# Antibody substitutions at the surface of a Sphingomonadales monooxygenase

The target is an antibiotic biosynthesis monooxygenase from Sphingomonadales. The site is a largely nonpolar helical surface with an adjoining strand and acidic edges, and the binder is an antibody Fv.

Target sequence: MLIVAGRIETARELVDELFTELRAGIEDSLREDGCRFYSFGMEDRDLGHILTLQIWRDEAALAAHLARPELGAIVGKWQDRFVVHTRLYDAANERMVGEWRDPAHERLIRESRP

Starting design: VH: QVQLQQPGAELVKPGASVKLSCKASGYNLEFAIINWVKQRPGQGLEWIGNIVMVVGYPHYNEKFKNKATLTVDTSSSTAYMQLSSLTSDDSAVYYCANLLFGFVYWGQGTLVTVSA VL: DIVMTQAAPSVPVTPGESVSISCRSSKSVLDSKWGNLLYWFLQRPGQSPQLLIYRASDRYSGVPDRFSGSGSGTAFTLRISRVEAEDVGVYYCLQTLEYPLTFGAGTKLELK

Folding the sequences together gives this model.
Amino acid sequence: MLIVAGRIETARELVDELFTELRAGIEDSLREDGCRFYSFGMEDRDLGHILTLQIWRDEAALAAHLARPELGAIVGKWQDRFVVHTRLYDAANERMVGEWRDPAHERLIRESRP
Amino acid sequence: QVQLQQPGAELVKPGASVKLSCKASGYNLEFAIINWVKQRPGQGLEWIGNIVMVVGYPHYNEKFKNKATLTVDTSSSTAYMQLSSLTSDDSAVYYCANLLFGFVYWGQGTLVTVSA
Amino acid sequence: DIVMTQAAPSVPVTPGESVSISCRSSKSVLDSKWGNLLYWFLQRPGQSPQLLIYRASDRYSGVPDRFSGSGSGTAFTLRISRVEAEDVGVYYCLQTLEYPLTFGAGTKLELK
């Protein structure tokens, strides 16, 4: 199992556009064979920092993802306007760290949203 | 700017092997997929295979699976292609290239000459 | 394997004229999401190939607007208006829909 984690950095005035484009690809990426987790989060808008976390079954799955035209199109558009600081980790022995699916806890989270 | 650097020429003997290098430099190299392309003198372009730099995962044209071996050294951002059991048919220019959508860069090519 | 066919091995042209170069694929290279996965390259004498057109019709950065691509599915055309001496070379199409990636045999543009 492979974990990709890190930061994508761009200019303050560009970060919202980049974030929107990266998030637009999440649903399709999650449907790829071997994609276990795939997300981007706004870390710090003023610094232009976006976090990514991805989990892939194996090298073949990640290689197929990296070969998609969508990723190439984003990289081509942004290559002179972002810097990617991500790392790849081999991971094994996945286990739950506590249970977060208490119905009361989930209800609290939903009720705190507008 | 991404750049792909290749040595200019290799002179090798029939039956030997040669390991060609393609050193990538620039930003965002974790997205690089290094394609290897053969061009014999006066002939067209032929895709040998590629390798996804960050994971070292290769894909081969079936025609070349017993001729070429693709590897990477991620610490030096260098892709390699080893050509084995060289014959005069292997005399060609070998290019490395990133051919992703909108992210296209070619090396200068390495001229391999197989000569007794 | 997808076979890419460039029927003309060479095309003579007078400077200032326009020319069209054809490429056909044995199977549609149209992706439902990303369009036609077709590239056009120019290889000038003694140089590496350089990208002109991607996605069949999108001009790569820095390529003069006298180069244009058209077509869809299995039939594609590169048009060069007002040909200049620097346009001499061999033009290749490439499909990237599926492995193995395949080039056309090339069309040599010659000034006459």

Binder residues are marked HC (heavy chain) or LC (light chain), and unmarked residues belong to the target. Numbering is sequential along each chain. All structures and binding changes come from computational prediction, with nothing measured at the bench. Each candidate derives from the working design, the best one so far.

## The helical face and its CDR-H2 end

Candidate 1 combines HC N28F/F31Y/F101Y with LC W34F. Initially, HC N28 hydrogen-bonds to the F82 and V84 backbone, HC F31 meets L71, V75 and V84, and HC F101 and LC W34 share P69. With these substitutions, predicted affinity holds about steady, and the starting design stays. HC F28 trades the backbone bonds for nonpolar contact while HC Y31 bonds to T86, so gains and losses may cancel.

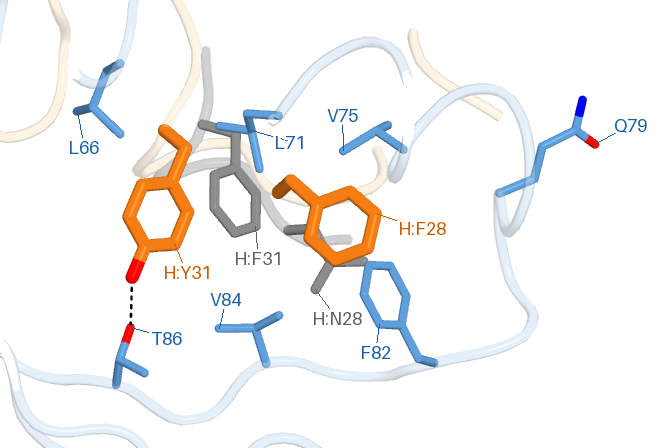
HC N28F/F31Y near V75, F82, V84 and T86, with old side chains gray, new ones orange and target residues blue. Throughout, dashed lines are the polar contacts of just the one model drawn; some don't hold up in repeat predictions, and the text doesn't count them.

Candidate 2, HC V55A/L100M/F101L/F103L, alters a valine touching E59 and L62 and CDR-H3 residues lying along A67 to Q79. Checked in silico, it looks like a downgrade. HC A55 keeps its neighbors, but HC L101 retains only P69, losing G72 and A73. Smaller side chains may cover the helix less fully.

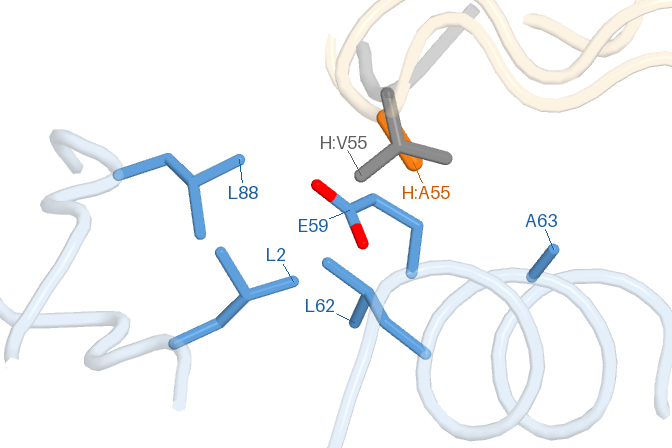
HC V55A beside E59, L62 and A63.

Candidate 3 changes the same valine, next to E59 and L62, through HC V55I alone. Carrying it, the binder is predicted to bind better and becomes the working design. HC I55 reaches L62, A63 and L88, suggesting that the extra carbon fills nonpolar space.

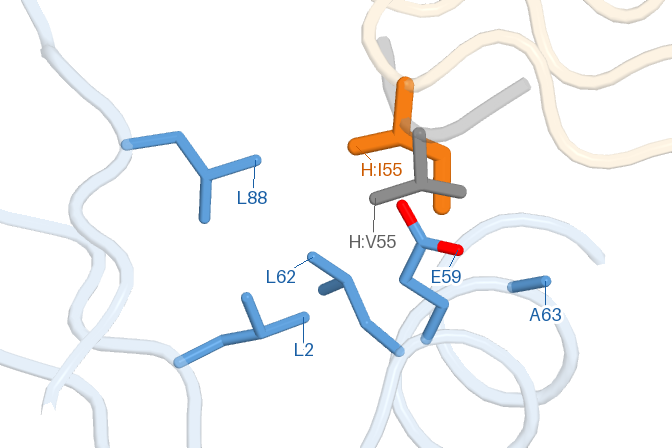
HC V55I beside L62, A63 and L88.

Candidate 4 is HC N28L/F31L/L100I/F103I. Beforehand, HC N28 bonds to the Q79 backbone, HC F31 sits among L71, V75, F82 and V84, HC L100 grazes L66 and G72, and HC F103 meets V75. So modified, the binder's predicted affinity falls sharply. The backbone bond disappears and HC L31 merely brushes L66, losses that the isoleucines, on G72, V75 and G76, apparently cannot offset.

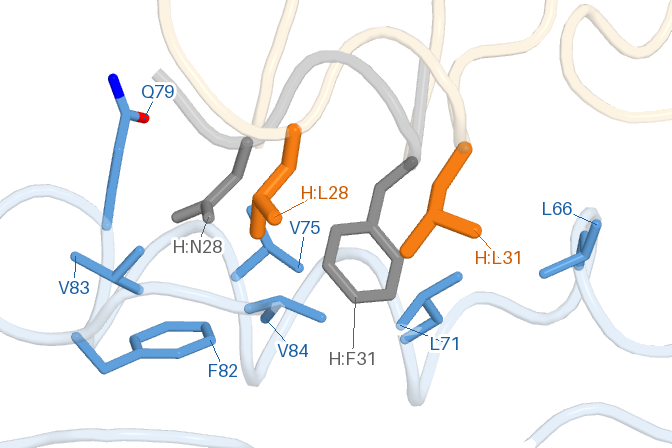
HC N28L/F31L near L66, V75, Q79 and F82.

Candidate 5, HC Y57W, replaces a tyrosine resting against E59, A60 and A63. In silico, it looks like a major downgrade. Tryptophan touches the same residues, so these contacts do not explain the result; the larger ring may simply fit poorly.

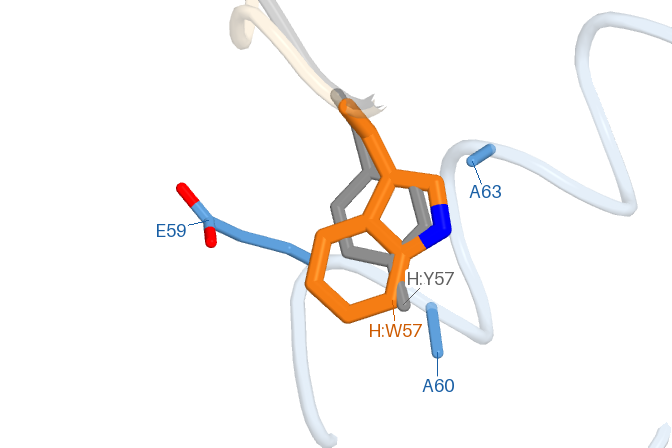
HC Y57W beside E59, A60 and A63.

Candidate 6 joins HC E30D/F31M/I55L to LC Y99D. HC E30 and HC F31 share V84, HC I55 meets L62, A63 and L88, and LC Y99 skims A67. This binder is expected to bind worse than the working design. Neither aspartate holds a contact, HC M31 keeps only L71, and HC L55 misses L88, so reduced packing is a plausible cause.

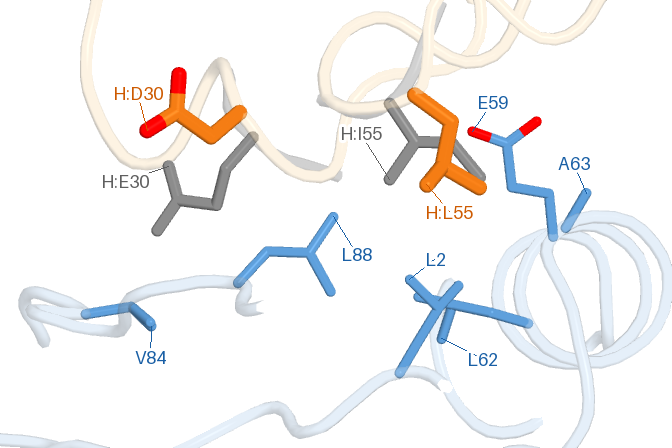
HC E30D/I55L near L62, A63, V84 and L88.

## CDR-H3 and CDR-H1 around V75

Candidate 7 is HC P58T/F101M/G102N/F103W. HC P58 has no stable partner, HC F101 touches P69, HC G102 grazes G76, and HC F103 meets V75. Through these substitutions predicted affinity rises, and all are carried forward. HC M101 and HC W103 both add G72, HC N102 settles against G76, and HC T58 stays unengaged. Target glycines leave the helix backbone exposed, and covering it may help, although no substitution is isolated.

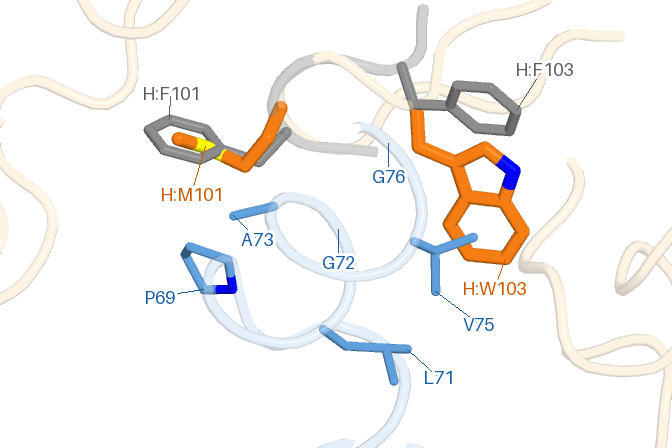
HC F101M/F103W near P69, G72 and V75.

Candidate 8 is HC Y27F/F31Y/L100Y/N102R. HC Y27 contacts D80 and V83, HC F31 meets L66, V75 and V84, HC L100 lies along A67 to G72, and HC N102 covers G76. The computation points to a large downgrade. HC Y100 gains hydrogen bonds to the L66 and R68 backbone, yet HC F27 disengages and HC R102 only skims the helix. Added bulk may disturb how CDR-H3 sits.

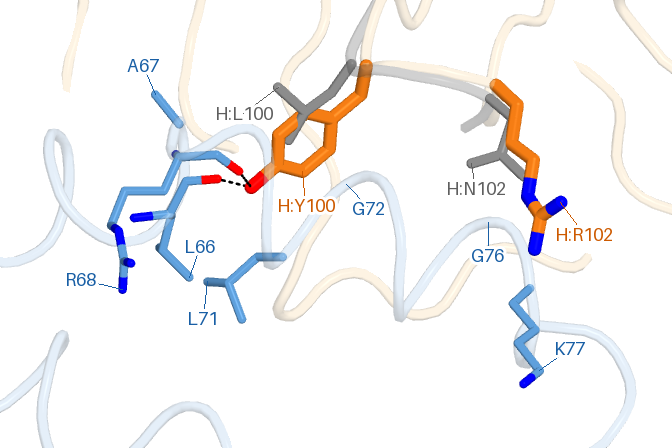
HC L100Y/N102R near L66, R68, G72 and G76.

Candidate 9, HC N102Q, lengthens the amide side chain on G76. With it, the binder is predicted to bind like the working design, which is retained. Glutamine keeps G76 and bonds to the A73 backbone, perhaps gaining only enough to pay for its greater flexibility.

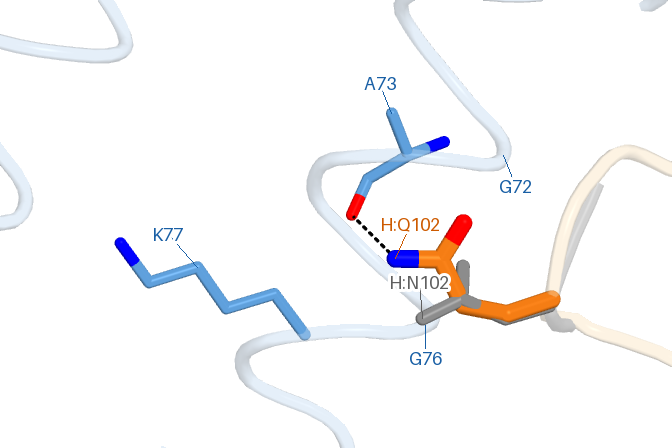
HC N102Q beside A73 and G76.

## The strand and the light-chain rim

Candidate 10 pairs HC Y27R/F31L with LC K33I/L37A. HC Y27 touches D80 and V83, HC F31 meets L66, V75 and V84, LC K33 forms salt bridges with D28 and E70, and LC L37 rests on P69. Modelled affinity is little changed, and the set is not adopted. Both LC positions disengage and HC L31 makes only glancing contact, but new hydrogen bonds to D80 from HC R27 and HC Q1 may compensate.

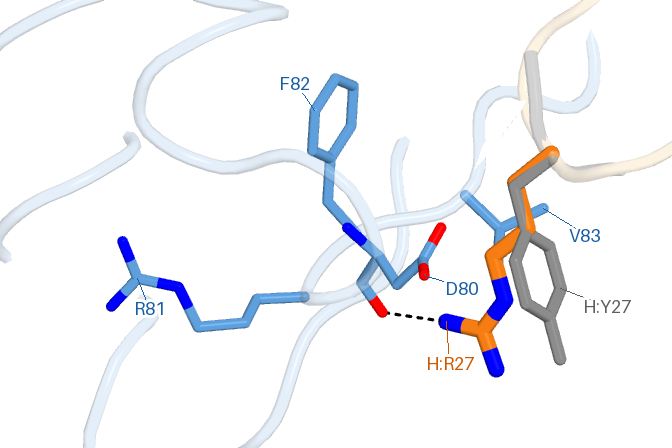
HC Y27R beside D80 and V83.

Candidate 11, HC F31W, enlarges the ring among L66, V75 and V84. In silico, it looks neutral, and phenylalanine stays. Tryptophan keeps L66 and exchanges the other contacts for V4 and a hydrogen bond to T86, apparently an even trade.

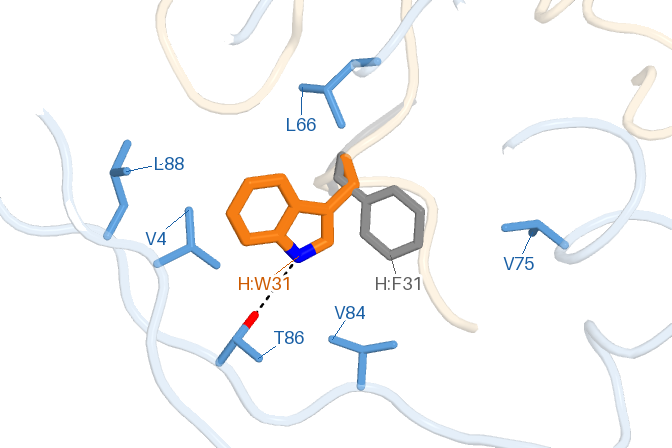
HC F31W near V4, L66 and T86.

Candidate 12 combines HC Y105N with LC K33Y/W34H/Y99I. HC Y105 grazes Q79, LC K33 pairs with D28 and E70, LC W34 covers P69, E70 and A73, and LC Y99 skims A67. Carrying these, the binder is predicted to bind far worse. LC H34 bonds to E70 but loses A73, and the other new residues find no lasting partner. Losing the salt bridges may matter more when the neighboring ring also shrinks.

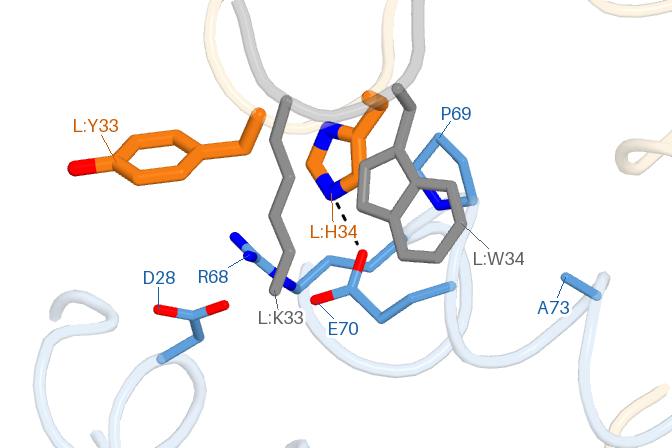
LC K33Y/W34H near D28, P69 and E70.

## CDR-H1 and CDR-H2 between strand and helix

Candidate 13 is HC E30Q/A32L/V52P with LC N36S. HC E30 brushes V84 and HC V52 touches A63, while the other positions lack stable contacts. These substitutions raise predicted affinity and enter the working design. HC Q30 hydrogen-bonds to T86 and the V84 backbone, HC P52 adds L66, and HC N28 gains a bond to Q79. An amide can donate hydrogen bonds where a carboxylate cannot, which may suit the strand. HC L32 and LC S36 remain unengaged but could influence loop shape.

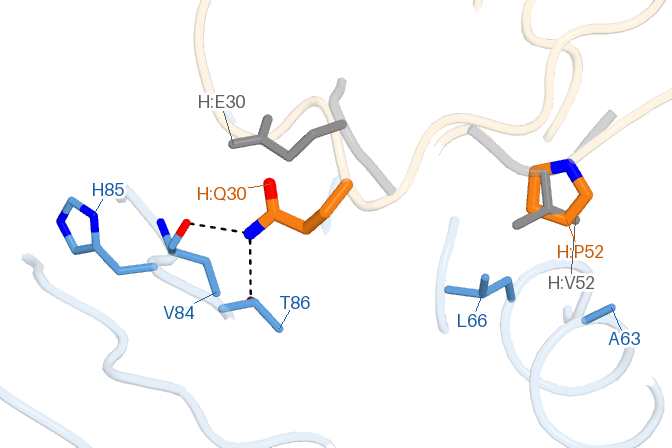
HC E30Q/V52P near A63, L66, V84 and T86.

Candidate 14 is HC Q30L/F31Y/V54A with LC K33T. HC Q30 bonds to V84 and T86, HC F31 meets L71, V75 and V84, HC V54 grazes L66 and L88, and LC K33 pairs with D28. Evaluated computationally, it appears to be a downgrade. HC Y31 preserves the ring's contacts, so the likelier costs are the lost bonds to V84, T86 and Q79 and the lost salt bridge.

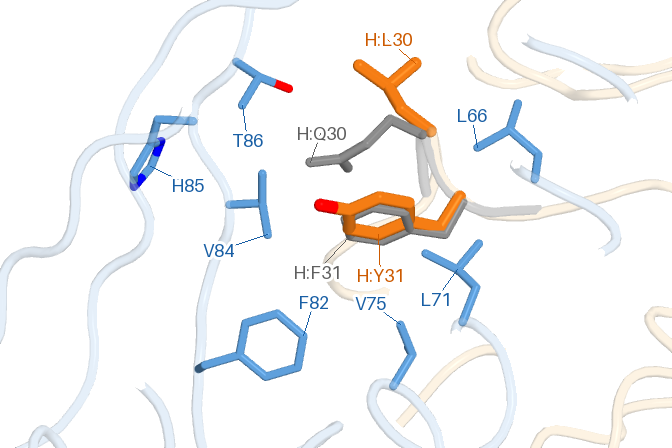
HC Q30L/F31Y near V75, V84 and T86.

Candidate 15 is HC Y27F/F31H/P52L/I55T. HC Y27 engages Q79 and V83, HC F31 meets L71, V75 and V84, HC P52 touches A63 and L66, and HC I55 contacts E59, L62 and A63. The resulting binder is expected to bind much worse than the working design. HC H31 and HC L52 keep their partners, but HC F27 loses V83, HC T55 retains only E59, and HC N28 loses hydrogen bonds. Both loops probably contribute.

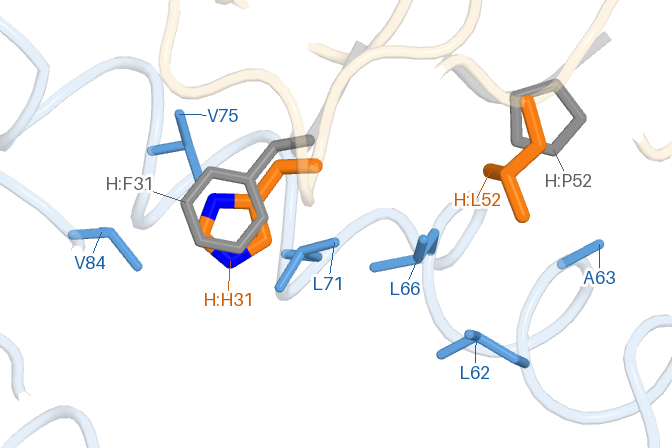
HC F31H/P52L near A63, L66, L71 and V75.

Candidate 16, HC I55K, replaces the isoleucine against E59, L62 and A63. With this substitution, predicted affinity drops steeply. Lysine forms a salt bridge with E59 but leaves L62 and A63, and CDR-H1 loses its bonds to Q79. The ion pair seems a poor replacement for nonpolar packing.

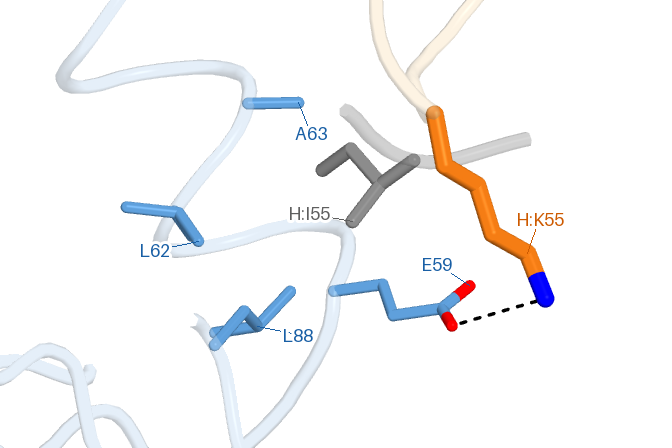
HC I55K beside E59, L62 and A63.

## The interface as a whole

The best design is candidate 13, carrying HC E30Q/A32L/V52P/V55I/P58T/F101M/G102N/F103W and LC N36S. It is predicted to bind far better than the start, with a confidently modelled interface.

Final design: VH: QVQLQQPGAELVKPGASVKLSCKASGYNLQFLIINWVKQRPGQGLEWIGNIPMVIGYTHYNEKFKNKATLTVDTSSSTAYMQLSSLTSDDSAVYYCANLLMNWVYWGQGTLVTVSA VL: DIVMTQAAPSVPVTPGESVSISCRSSKSVLDSKWGSLLYWFLQRPGQSPQLLIYRASDRYSGVPDRFSGSGSGTAFTLRISRVEAEDVGVYYCLQTLEYPLTFGAGTKLELK

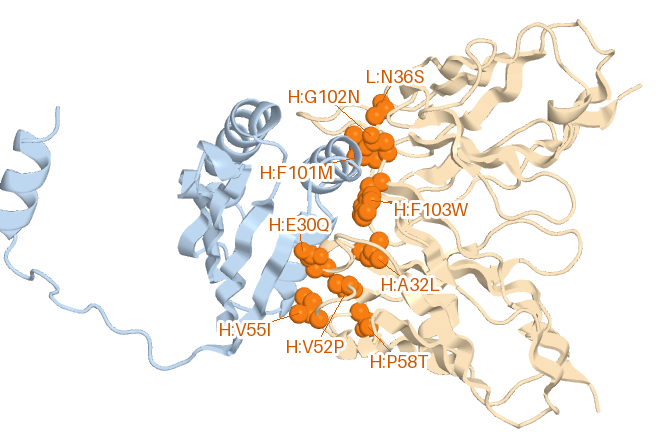
The final complex, with the target pale blue, the binder pale orange and side chains that differ from the start as orange spheres.

The predictions favor close nonpolar coverage of the helical face. Single substitutions give the clearest evidence, supporting isoleucine at HC 55, against L62 and A63, and tyrosine over tryptophan at HC 57. Grouped substitutions support HC P52 on A63 and L66, and HC L100, HC M101, HC N102 and HC W103 along A67 to Q79.

Toward the strand, they favor hydrogen-bonding amides at HC 28 and HC 30, with HC Y27 on V83 and a ring at HC 31, where phenylalanine and tryptophan fare alike. At the rim, LC W34 covers P69 and E70, and LC K33 pairs with D28, although that salt bridge appears dispensable in some combinations.

The predictions disfavor lysine at HC 55 and combinations that strip away packing or strand hydrogen bonds without compensation. A new hydrogen bond or salt bridge does not by itself ensure better predicted binding, particularly when nonpolar contact is given up for it.